# Substitutions in an antibody Fv against ADP-ribosylation/crystallin J1

The target was ADP-ribosylation/crystallin J1, or possibly one domain of it: MRHDSATTLLYRPVNQAELDLIAASGWLEFPPRLPEQPFFYPVLNEQYAAQIARDWNVPYYGVGYVLRFAVDADYADTFPVQNVGNREHNELWVPAEELAEFNRHIVGQIEVISIFNAE

The starting design was an antibody Fv: VH: QVQLVQSGAEVKKPGASVKVSCKASGYTFTDFIMNWVRQAPGQGLEWMGDIVADNGITQYDKKFQGRVTMTRDTSISTAYMELSRLRSDDTAVYYCARVAAMDIPPHGMDVWGQGTTVTVSS VL: DIQMTQSPSFLSASVGDRVTITCRASQGDILGLAWYQQKPEKAPKRLIYAVSNLASGVPSRFSGSGSGTEFTLTISSLQPEDFATYYCQQLSKGTWTFGQGTKLEIK

In silico complex, binder last:
Amino acid sequence: MRHDSATTLLYRPVNQAELDLIAASGWLEFPPRLPEQPFFYPVLNEQYAAQIARDWNVPYYGVGYVLRFAVDADYADTFPVQNVGNREHNELWVPAEELAEFNRHIVGQIEVISIFNAE
Amino acid sequence: QVQLVQSGAEVKKPGASVKVSCKASGYTFTDFIMNWVRQAPGQGLEWMGDIVADNGITQYDKKFQGRVTMTRDTSISTAYMELSRLRSDDTAVYYCARVAAMDIPPHGMDVWGQGTTVTVSS
Amino acid sequence: DIQMTQSPSFLSASVGDRVTITCRASQGDILGLAWYQQKPEKAPKRLIYAVSNLASGVPSRFSGSGSGTEFTLTISSLQPEDFATYYCQQLSKGTWTFGQGTKLEIK
């Protein structure tokens, strides 16, 4: 496998259902998109992922998780960065049909780094 | 064809309740969150609350807490909004509108029902 | 509670004009900034999502921009079918909030 240090850290806020699927993969891959979902949206900033987990996942699902993972940097650079709000609201828009290839560029395991719960 | 079709217009007296239905077709109902938004005559859009179609978890705007109940029946892909103890200022058009449950971050309400007029008069 | 204030509330313009509508959030902790068009007696239609992205089927004369607490919708060359009321919308802490609306009329 790849051993160089040329990786990019990305983040993804998830609910329990998505977390369970990632866990079932051995913490190696994100699940396929549903037919209505044309993109997979990893985010570039941990604070932004935490905001989504806290302000979106918790109200709708009772819990939100922030995941962190590394991807080959040259590969990640093939996707344009989209800013979708504040300065820190940067994400990649990965077409759903490319997610299987995206998963093959993940280096190491996907890690849970934060958990938010309903009060 | 993605579609949200709402129940017909209602005329109610103060103190009564109204239940509006919103039937979904052309998509997987349980993949979405159903929102309810109302609009009084000549006024702007007012979010009332929503329900996650899959698990039934609801959120209500504080203005409606205690008077609104949102439910759904996944077997017929239908969401419901019931508003009780009606007042004349509840006269409005009531819309259902979907948000994709698995779009993270959220992208707003992409498909809207046609609206249901509720008139509250003595 | 985050409040969304649009300006102007009312705008009169001619076909061909460039039109800008502003939406200001009372706080900067928002998600999902979107713009909607509503014609009389019709449901709203989403125009822009995630600040600057056109919804499917929306003409390219519509554009969105902004960050922080101030966001704009621009119509680069106004067409007759663009006379409508426009709303911004955002999500904060599980609550959706609409701006009060901007009514755009033909001059």

All structures and outcomes here were computed by structure prediction, and none was confirmed by experiment. Binder residues carry H: for the heavy chain or L: for the light chain, and target residues have no prefix. Numbering is sequential along each chain.

In the starting model, H:V99, H:P106 and L:L91 gathered around the target's helical W56, while H:D50, H:V52 and H:Q59 met Y60, and H:I33 touched both. CDR-H1 lay against the loop bearing L34 and E36, CDR-H3 reached Y41 and E91, and CDR-L2 covered V84 and W93. Each trial modified the best design so far, the incumbent, and was compared with it.

## Trial 1: H:A100L/H:I104M

With H:A100L/H:I104M, predicted binding went up. In CDR-H3, alanine had only grazed W56, whereas leucine packed against E36 and Q37. Methionine kept isoleucine's contact with I52 and exchanged P13 for W56. The longer side chains probably filled the interface better, though their contributions could not be separated. Both were carried forward.

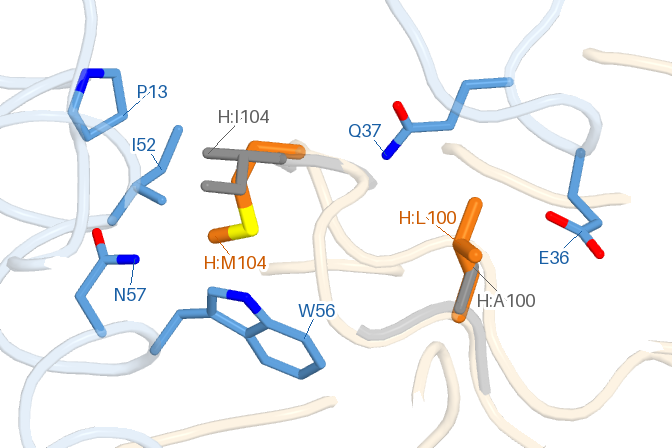
H:I104M and H:A100L near P13, E36, Q37, I52 and W56, with old side chains gray, new ones orange and target residues blue. Only one of the repeated predictions is pictured each time, with dashes for its possible hydrogen bonds; only those that persist from model to model count as bonds in the text.

## Trial 2: H:V52W/H:I57V

Introducing H:V52W/H:I57V into CDR-H2 decreased predicted affinity. H:V52 had rested on Y60, but tryptophan settled on Y61, which the shortened H:V57 no longer reached. L:W96 also lost its hydrogen bond to Y60, suggesting a disturbed fit around that tyrosine. The incumbent stayed.

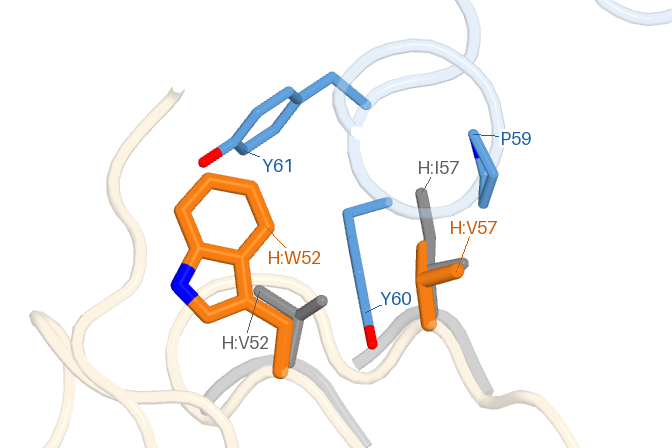
H:V52W and H:I57V beside P59, Y60 and Y61.

## Trial 3: H:F32K/H:H107A

Consider H:F32K/H:H107A, which hurt modelled binding. In CDR-H1, lysine preserved phenylalanine's packing against E36 and added a salt bridge. In CDR-H3, alanine lost histidine's contact with Y41 and found no stable replacement. Charged groups must shed water to pair, so the bridge may have repaid too little for the loss of two rings. Neither substitution was kept.

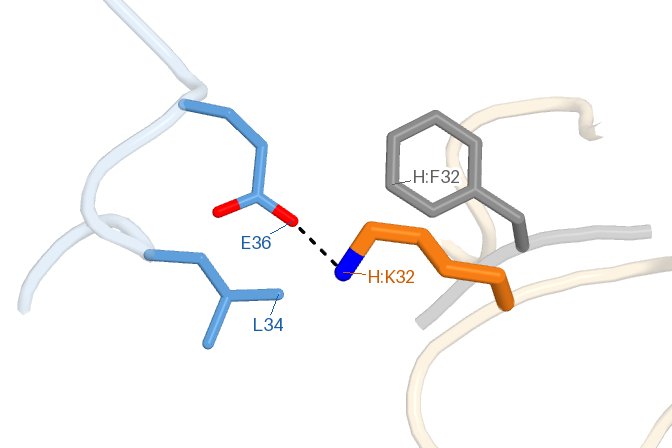
H:F32K beside L34 and E36.

## Trial 4: H:P106R/L:I30G

For H:P106R/L:I30G, the direction of predicted binding was sharply upward. The CDR-H3 proline had lain against W56; arginine instead stretched along Y41, E91 and W93 and formed a salt bridge with E91. Its neighbour H:P105 took over at W56, and H:H107 moved from Y41 to F39. In CDR-L1, both isoleucine and glycine made only glancing contacts.

A long cationic side chain suits a patch of aromatic rings and a carboxylate, making arginine the likelier contributor, although glycine may have helped its own loop adjust. This design became the incumbent.

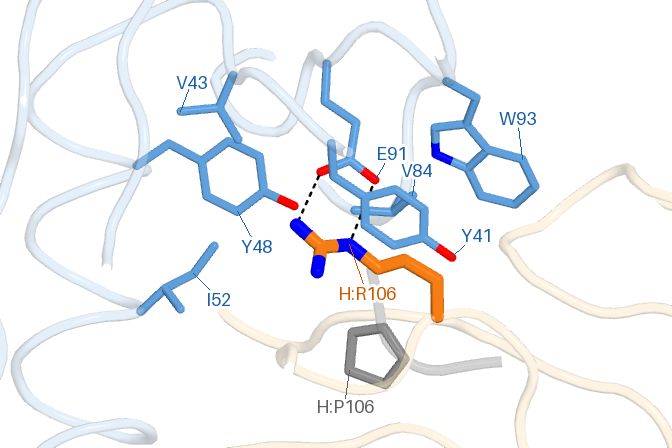
H:P106R among Y41, V84, E91 and W93, with the old binder laid onto the new pose.

## Trial 5: H:I33L/H:P105A

H:I33L/H:P105A gave essentially no change in predicted binding. H:I33 had touched W56, whereas leucine touched Y60, and alanine gave up proline's contact with W56. New packing elsewhere, including H:M102 against E18 and H:H107 against Q37, may have offset the losses. The incumbent was retained.

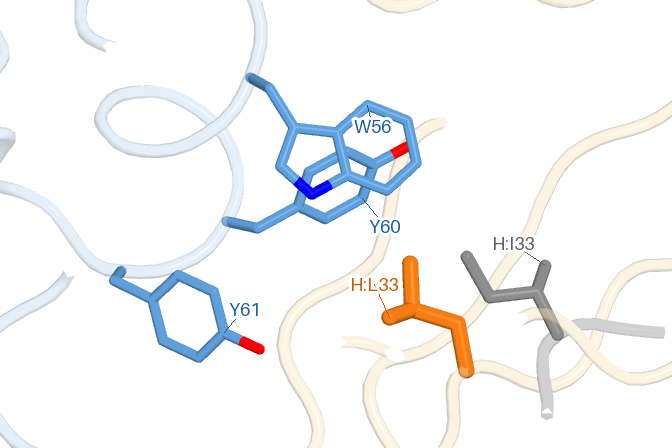
H:I33L beside W56, Y60 and Y61.

## Trial 6: H:N55H/L:L31G

Computed binding went down with H:N55H/L:L31G. In CDR-H2, histidine maintained asparagine's hydrogen bond to the Y60 backbone and added packing against Y61. In CDR-L1, leucine had fitted against Y48 and H89, while glycine merely brushed V84. Removing that nonpolar side chain seemed the likelier cost, and the pair was set aside.

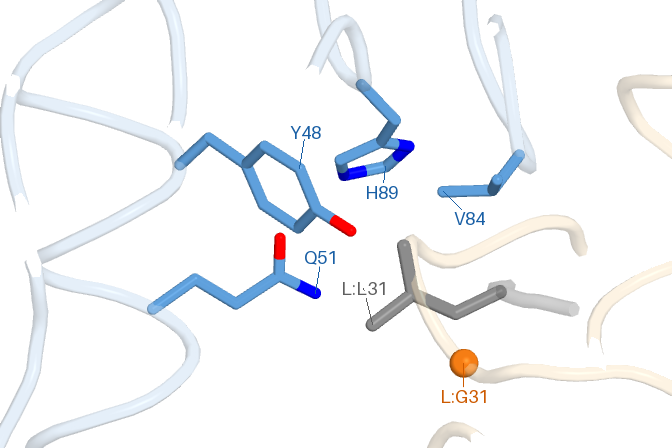
L:L31G near Y48, Q51, V84 and H89.

## Trial 7: H:F32Y/H:P105A

Putting H:F32Y/H:P105A into the binder lowered its expected affinity. Alanine held proline's contact with W56 this time, but tyrosine scarcely reached E36, where phenylalanine had packed. Because H:P105A had been tolerated in trial 5, suspicion fell on the added hydroxyl in CDR-H1, although the different pairings left this uncertain. The incumbent stayed.

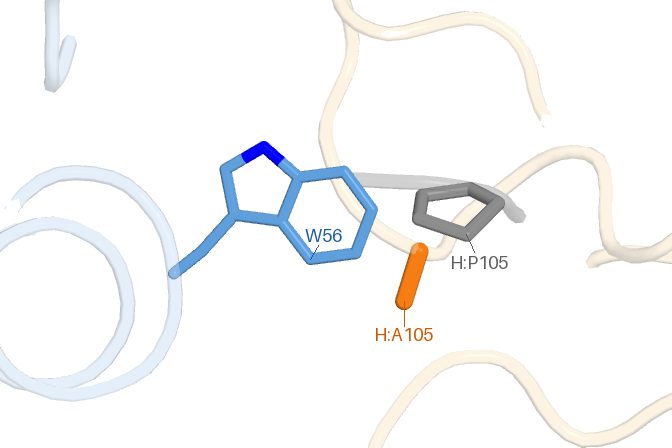
H:P105A beside W56.

## Trial 8: L:L31F/L:G94V

Next came L:L31F/L:G94V, which made little difference to predicted binding. Phenylalanine kept leucine's contacts with Y48 and H89 and added Q51. In CDR-L3, glycine's backbone hydrogen bond to Y60 gave way to valine packing against P59 and Y60, while H:R106 lost its packing against E91. Gains and losses apparently balanced, and neither substitution was adopted.

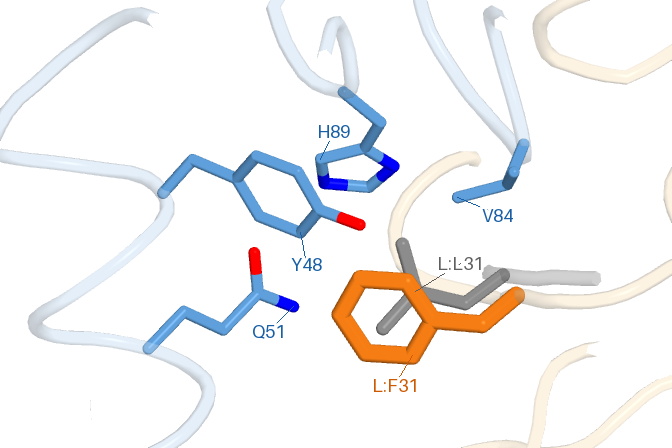
L:L31F near Y48, Q51, V84 and H89.

## Trial 9: H:D31T/H:P105N

For H:D31T/H:P105N, modelled binding showed no clear direction. Threonine removed a negative charge near E36 and packed against L34, while asparagine touched I52 as well as proline's partner W56. However, H:D103 lost a salt bridge with R33 and H:I33 left W56, which may have cancelled any relief of repulsion. The incumbent remained.

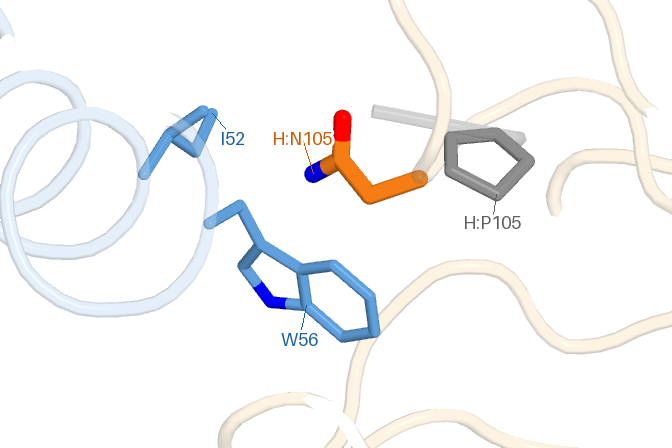
H:P105N beside I52 and W56.

## Trial 10: H:M104T/L:L91Y

H:M104T/L:L91Y made a better predicted binder. In CDR-L3, leucine had contacted only W56; tyrosine spanned D55, W56 and Y60 and hydrogen bonded to the D55 backbone. In CDR-H3, the smaller threonine released Y48 but held I52 and W56, and the H:A101 backbone gained a hydrogen bond to W56. A broad ring plausibly suited this aromatic helix face, though either substitution could have contributed. Both entered the incumbent.

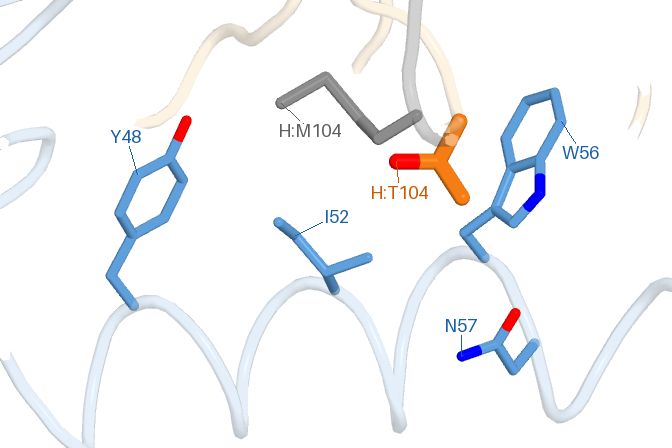
H:M104T among Y48, I52, W56 and N57.

## Trial 11: H:R106M/L:D29L

With H:R106M/L:D29L, predicted binding fell steeply. Arginine had packed against Y41 and paired with E91, while the backbone of L:D29 in CDR-L1 had hydrogen bonded to Q51. The variant could not be placed reliably on the target, so no new contacts were available to explain the drop. It was discarded.

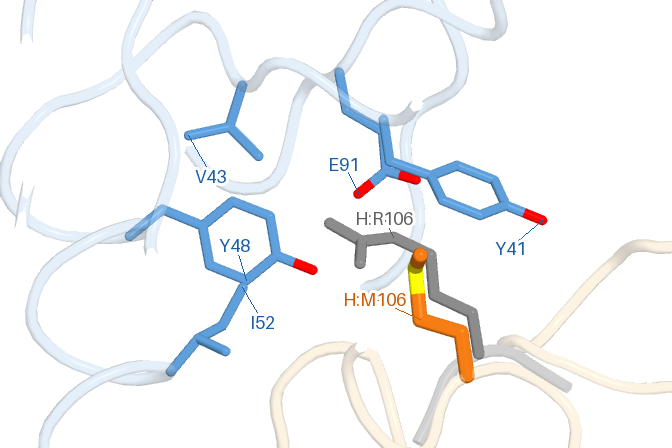
H:R106M with Y41, V43, Y48, I52 and E91.

## Trial 12: H:V52W/H:R106M

Introducing H:V52W/H:R106M reduced computed affinity. Tryptophan kept valine's contact with Y60 and added Y61, but methionine left arginine's partners Y41 and E91 for V84. Being uncharged, it could not replace the salt bridge. That was a plausible cause, although H:V52W had also appeared in an earlier losing pair. The incumbent stood.

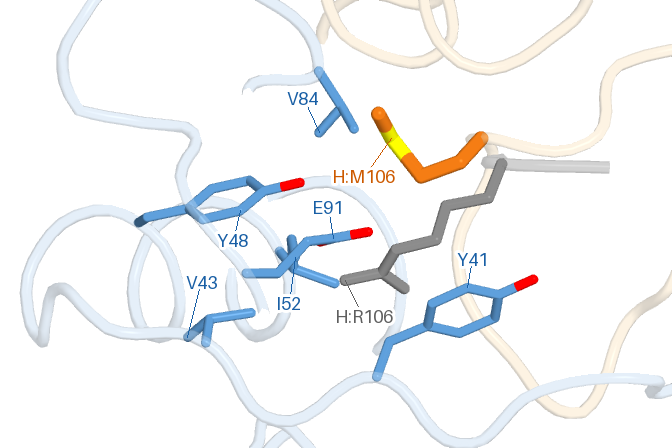
H:R106M with Y41, Y48, V84 and E91.

## Trial 13: H:R106M/L:D29S

Take H:R106M/L:D29S, which weakened predicted binding. Serine preserved the backbone hydrogen bond to Q51, and methionine packed against Y41, V84 and W93 but lacked arginine's link to E91. H:R106M had now lost with three different partners, suggesting that nonpolar packing could not stand in for the charge. The incumbent was unchanged.

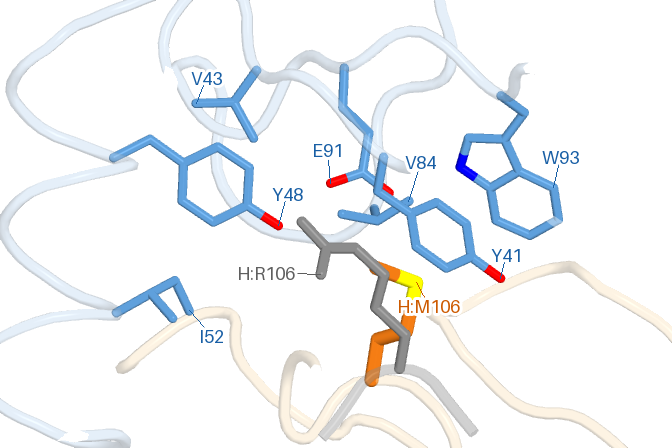
H:R106M with Y41, V84, E91 and W93.

## Trial 14: H:Q59M/H:L100T

For H:Q59M/H:L100T, expected binding pointed downward. In CDR-H2, methionine lay against P59 and Y60 but could not reproduce glutamine's hydrogen bond to the P59 backbone. In CDR-H3, threonine traded leucine's packing against E36 and Q37 for a hydrogen bond to Q37, and neighbouring H:A101 lost its bond to W56. Either exchange could have been costly, and neither was kept.

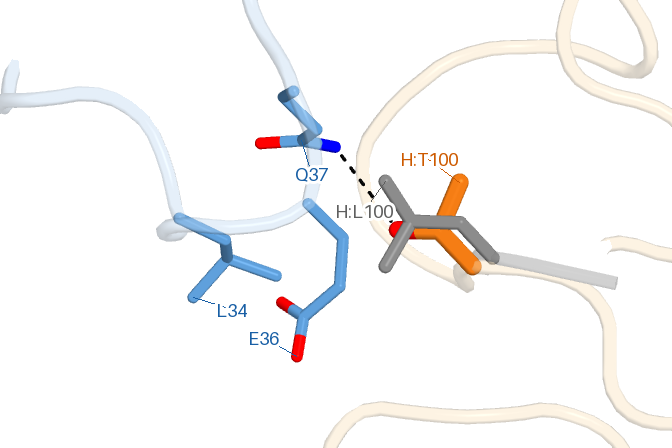
H:L100T beside L34, E36 and Q37.

## Trial 15: H:I33L/L:Y91F

H:I33L/L:Y91F brought no appreciable change in predicted binding. Leucine covered W56 and Y60 just as isoleucine had. Phenylalanine stayed against D55 and W56, without tyrosine's hydrogen bond or its Y60 contact. The ring therefore appeared to matter more than the hydroxyl. The incumbent kept its place.

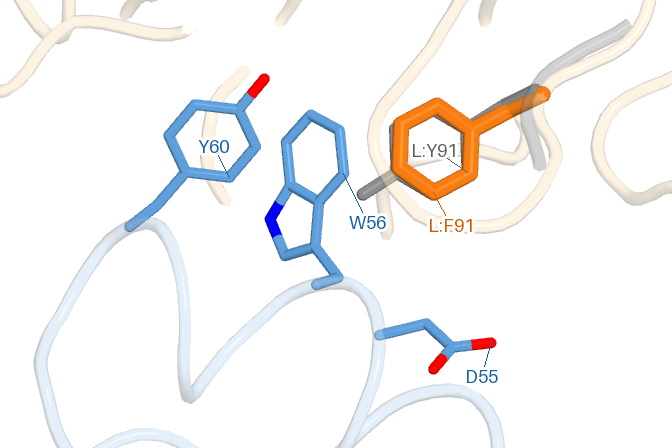
L:Y91F beside D55, W56 and Y60.

## Trial 16: H:D31L/H:I33D

Modelled binding declined with H:D31L/H:I33D. Leucine retained the L34 contact and removed the like charge near E36, but aspartate hardly met W56 and Y60, both of which isoleucine had covered. A short, charged side chain was probably a poor partner for those rings. The pair was dropped.

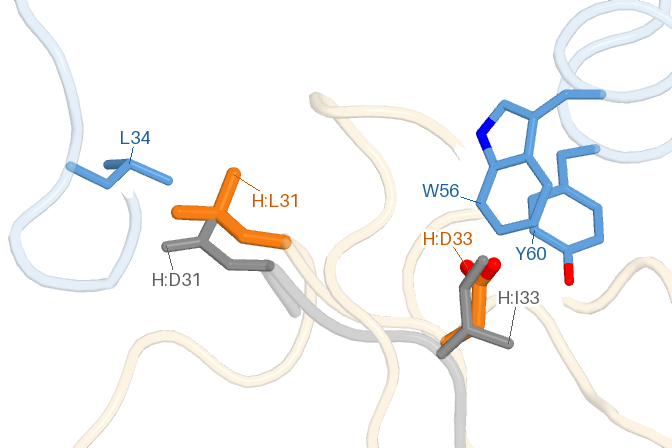
H:I33D and H:D31L near L34, W56 and Y60.

## Trial 17: H:D50F/L:Y91V

Bringing H:D50F/L:Y91V into the binder decreased its predicted affinity. In CDR-H2, phenylalanine still touched Y60 but lacked aspartate's hydrogen bond. Valine reached only W56, giving up tyrosine's contacts with D55 and Y60. Both substitutions thinned the interactions with the same helix face, which likely explained the decline. The incumbent stayed.

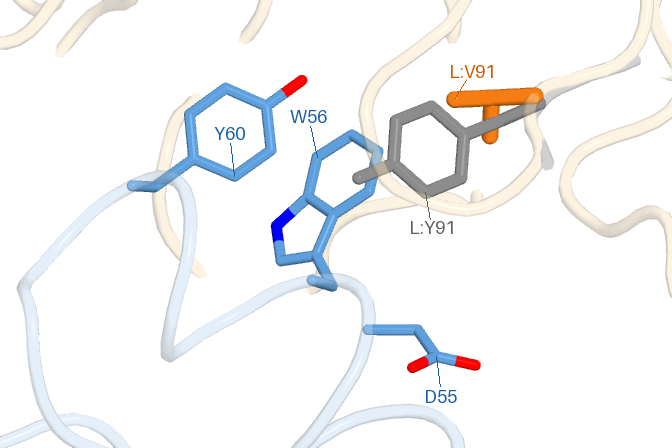
L:Y91V beside D55, W56 and Y60.

## The best design and what the target wants

The design from trial 10 was the best overall, with predicted binding far above that of the start. Its net substitutions were H:A100L/H:I104T/H:P106R/L:I30G/L:L91Y, and its interface was modelled with confidence.

Its sequence was: VH: QVQLVQSGAEVKKPGASVKVSCKASGYTFTDFIMNWVRQAPGQGLEWMGDIVADNGITQYDKKFQGRVTMTRDTSISTAYMELSRLRSDDTAVYYCARVLAMDTPRHGMDVWGQGTTVTVSS VL: DIQMTQSPSFLSASVGDRVTITCRASQGDGLGLAWYQQKPEKAPKRLIYAVSNLASGVPSRFSGSGSGTEFTLTISSLQPEDFATYYCQQYSKGTWTFGQGTKLEIK

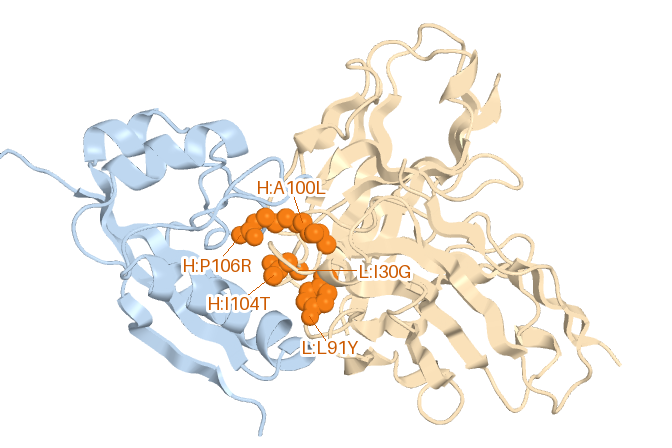
The whole final complex, with the target pale blue, the binder pale orange and side chains that differ from the start as orange spheres.

The predictions favored a binder that enclosed W56 and Y60 with nonpolar side chains: isoleucine or leucine at H:33, a compact valine at H:52, and an aromatic ring at L:91, where the hydroxyl seemed dispensable. H:D50 and H:Q59 added hydrogen bonds to Y60 and the P59 backbone, and threonine at H:104 was large enough to reach I52 and W56.

Beyond that helix face, they favored arginine at H:106 to lie along Y41 and pair with E91, with H:H107 also against Y41. The loop bearing E36 and Q37 was best served by packing from H:F32 and H:L100, and the surface near H89 by leucine or phenylalanine at L:31. H:31 and H:105 appeared more permissive.

The predictions disfavored designs that neutralized H:106, placed aspartate at H:33, enlarged H:52 to tryptophan, changed H:F32 to lysine or tyrosine, removed the hydrogen bonding groups at H:50 or H:59, or cut L:31, L:91 or H:107 down to a small residue. Because substitutions came in pairs, each of these positional preferences remained an inference, with the positive charge facing E91 the best supported.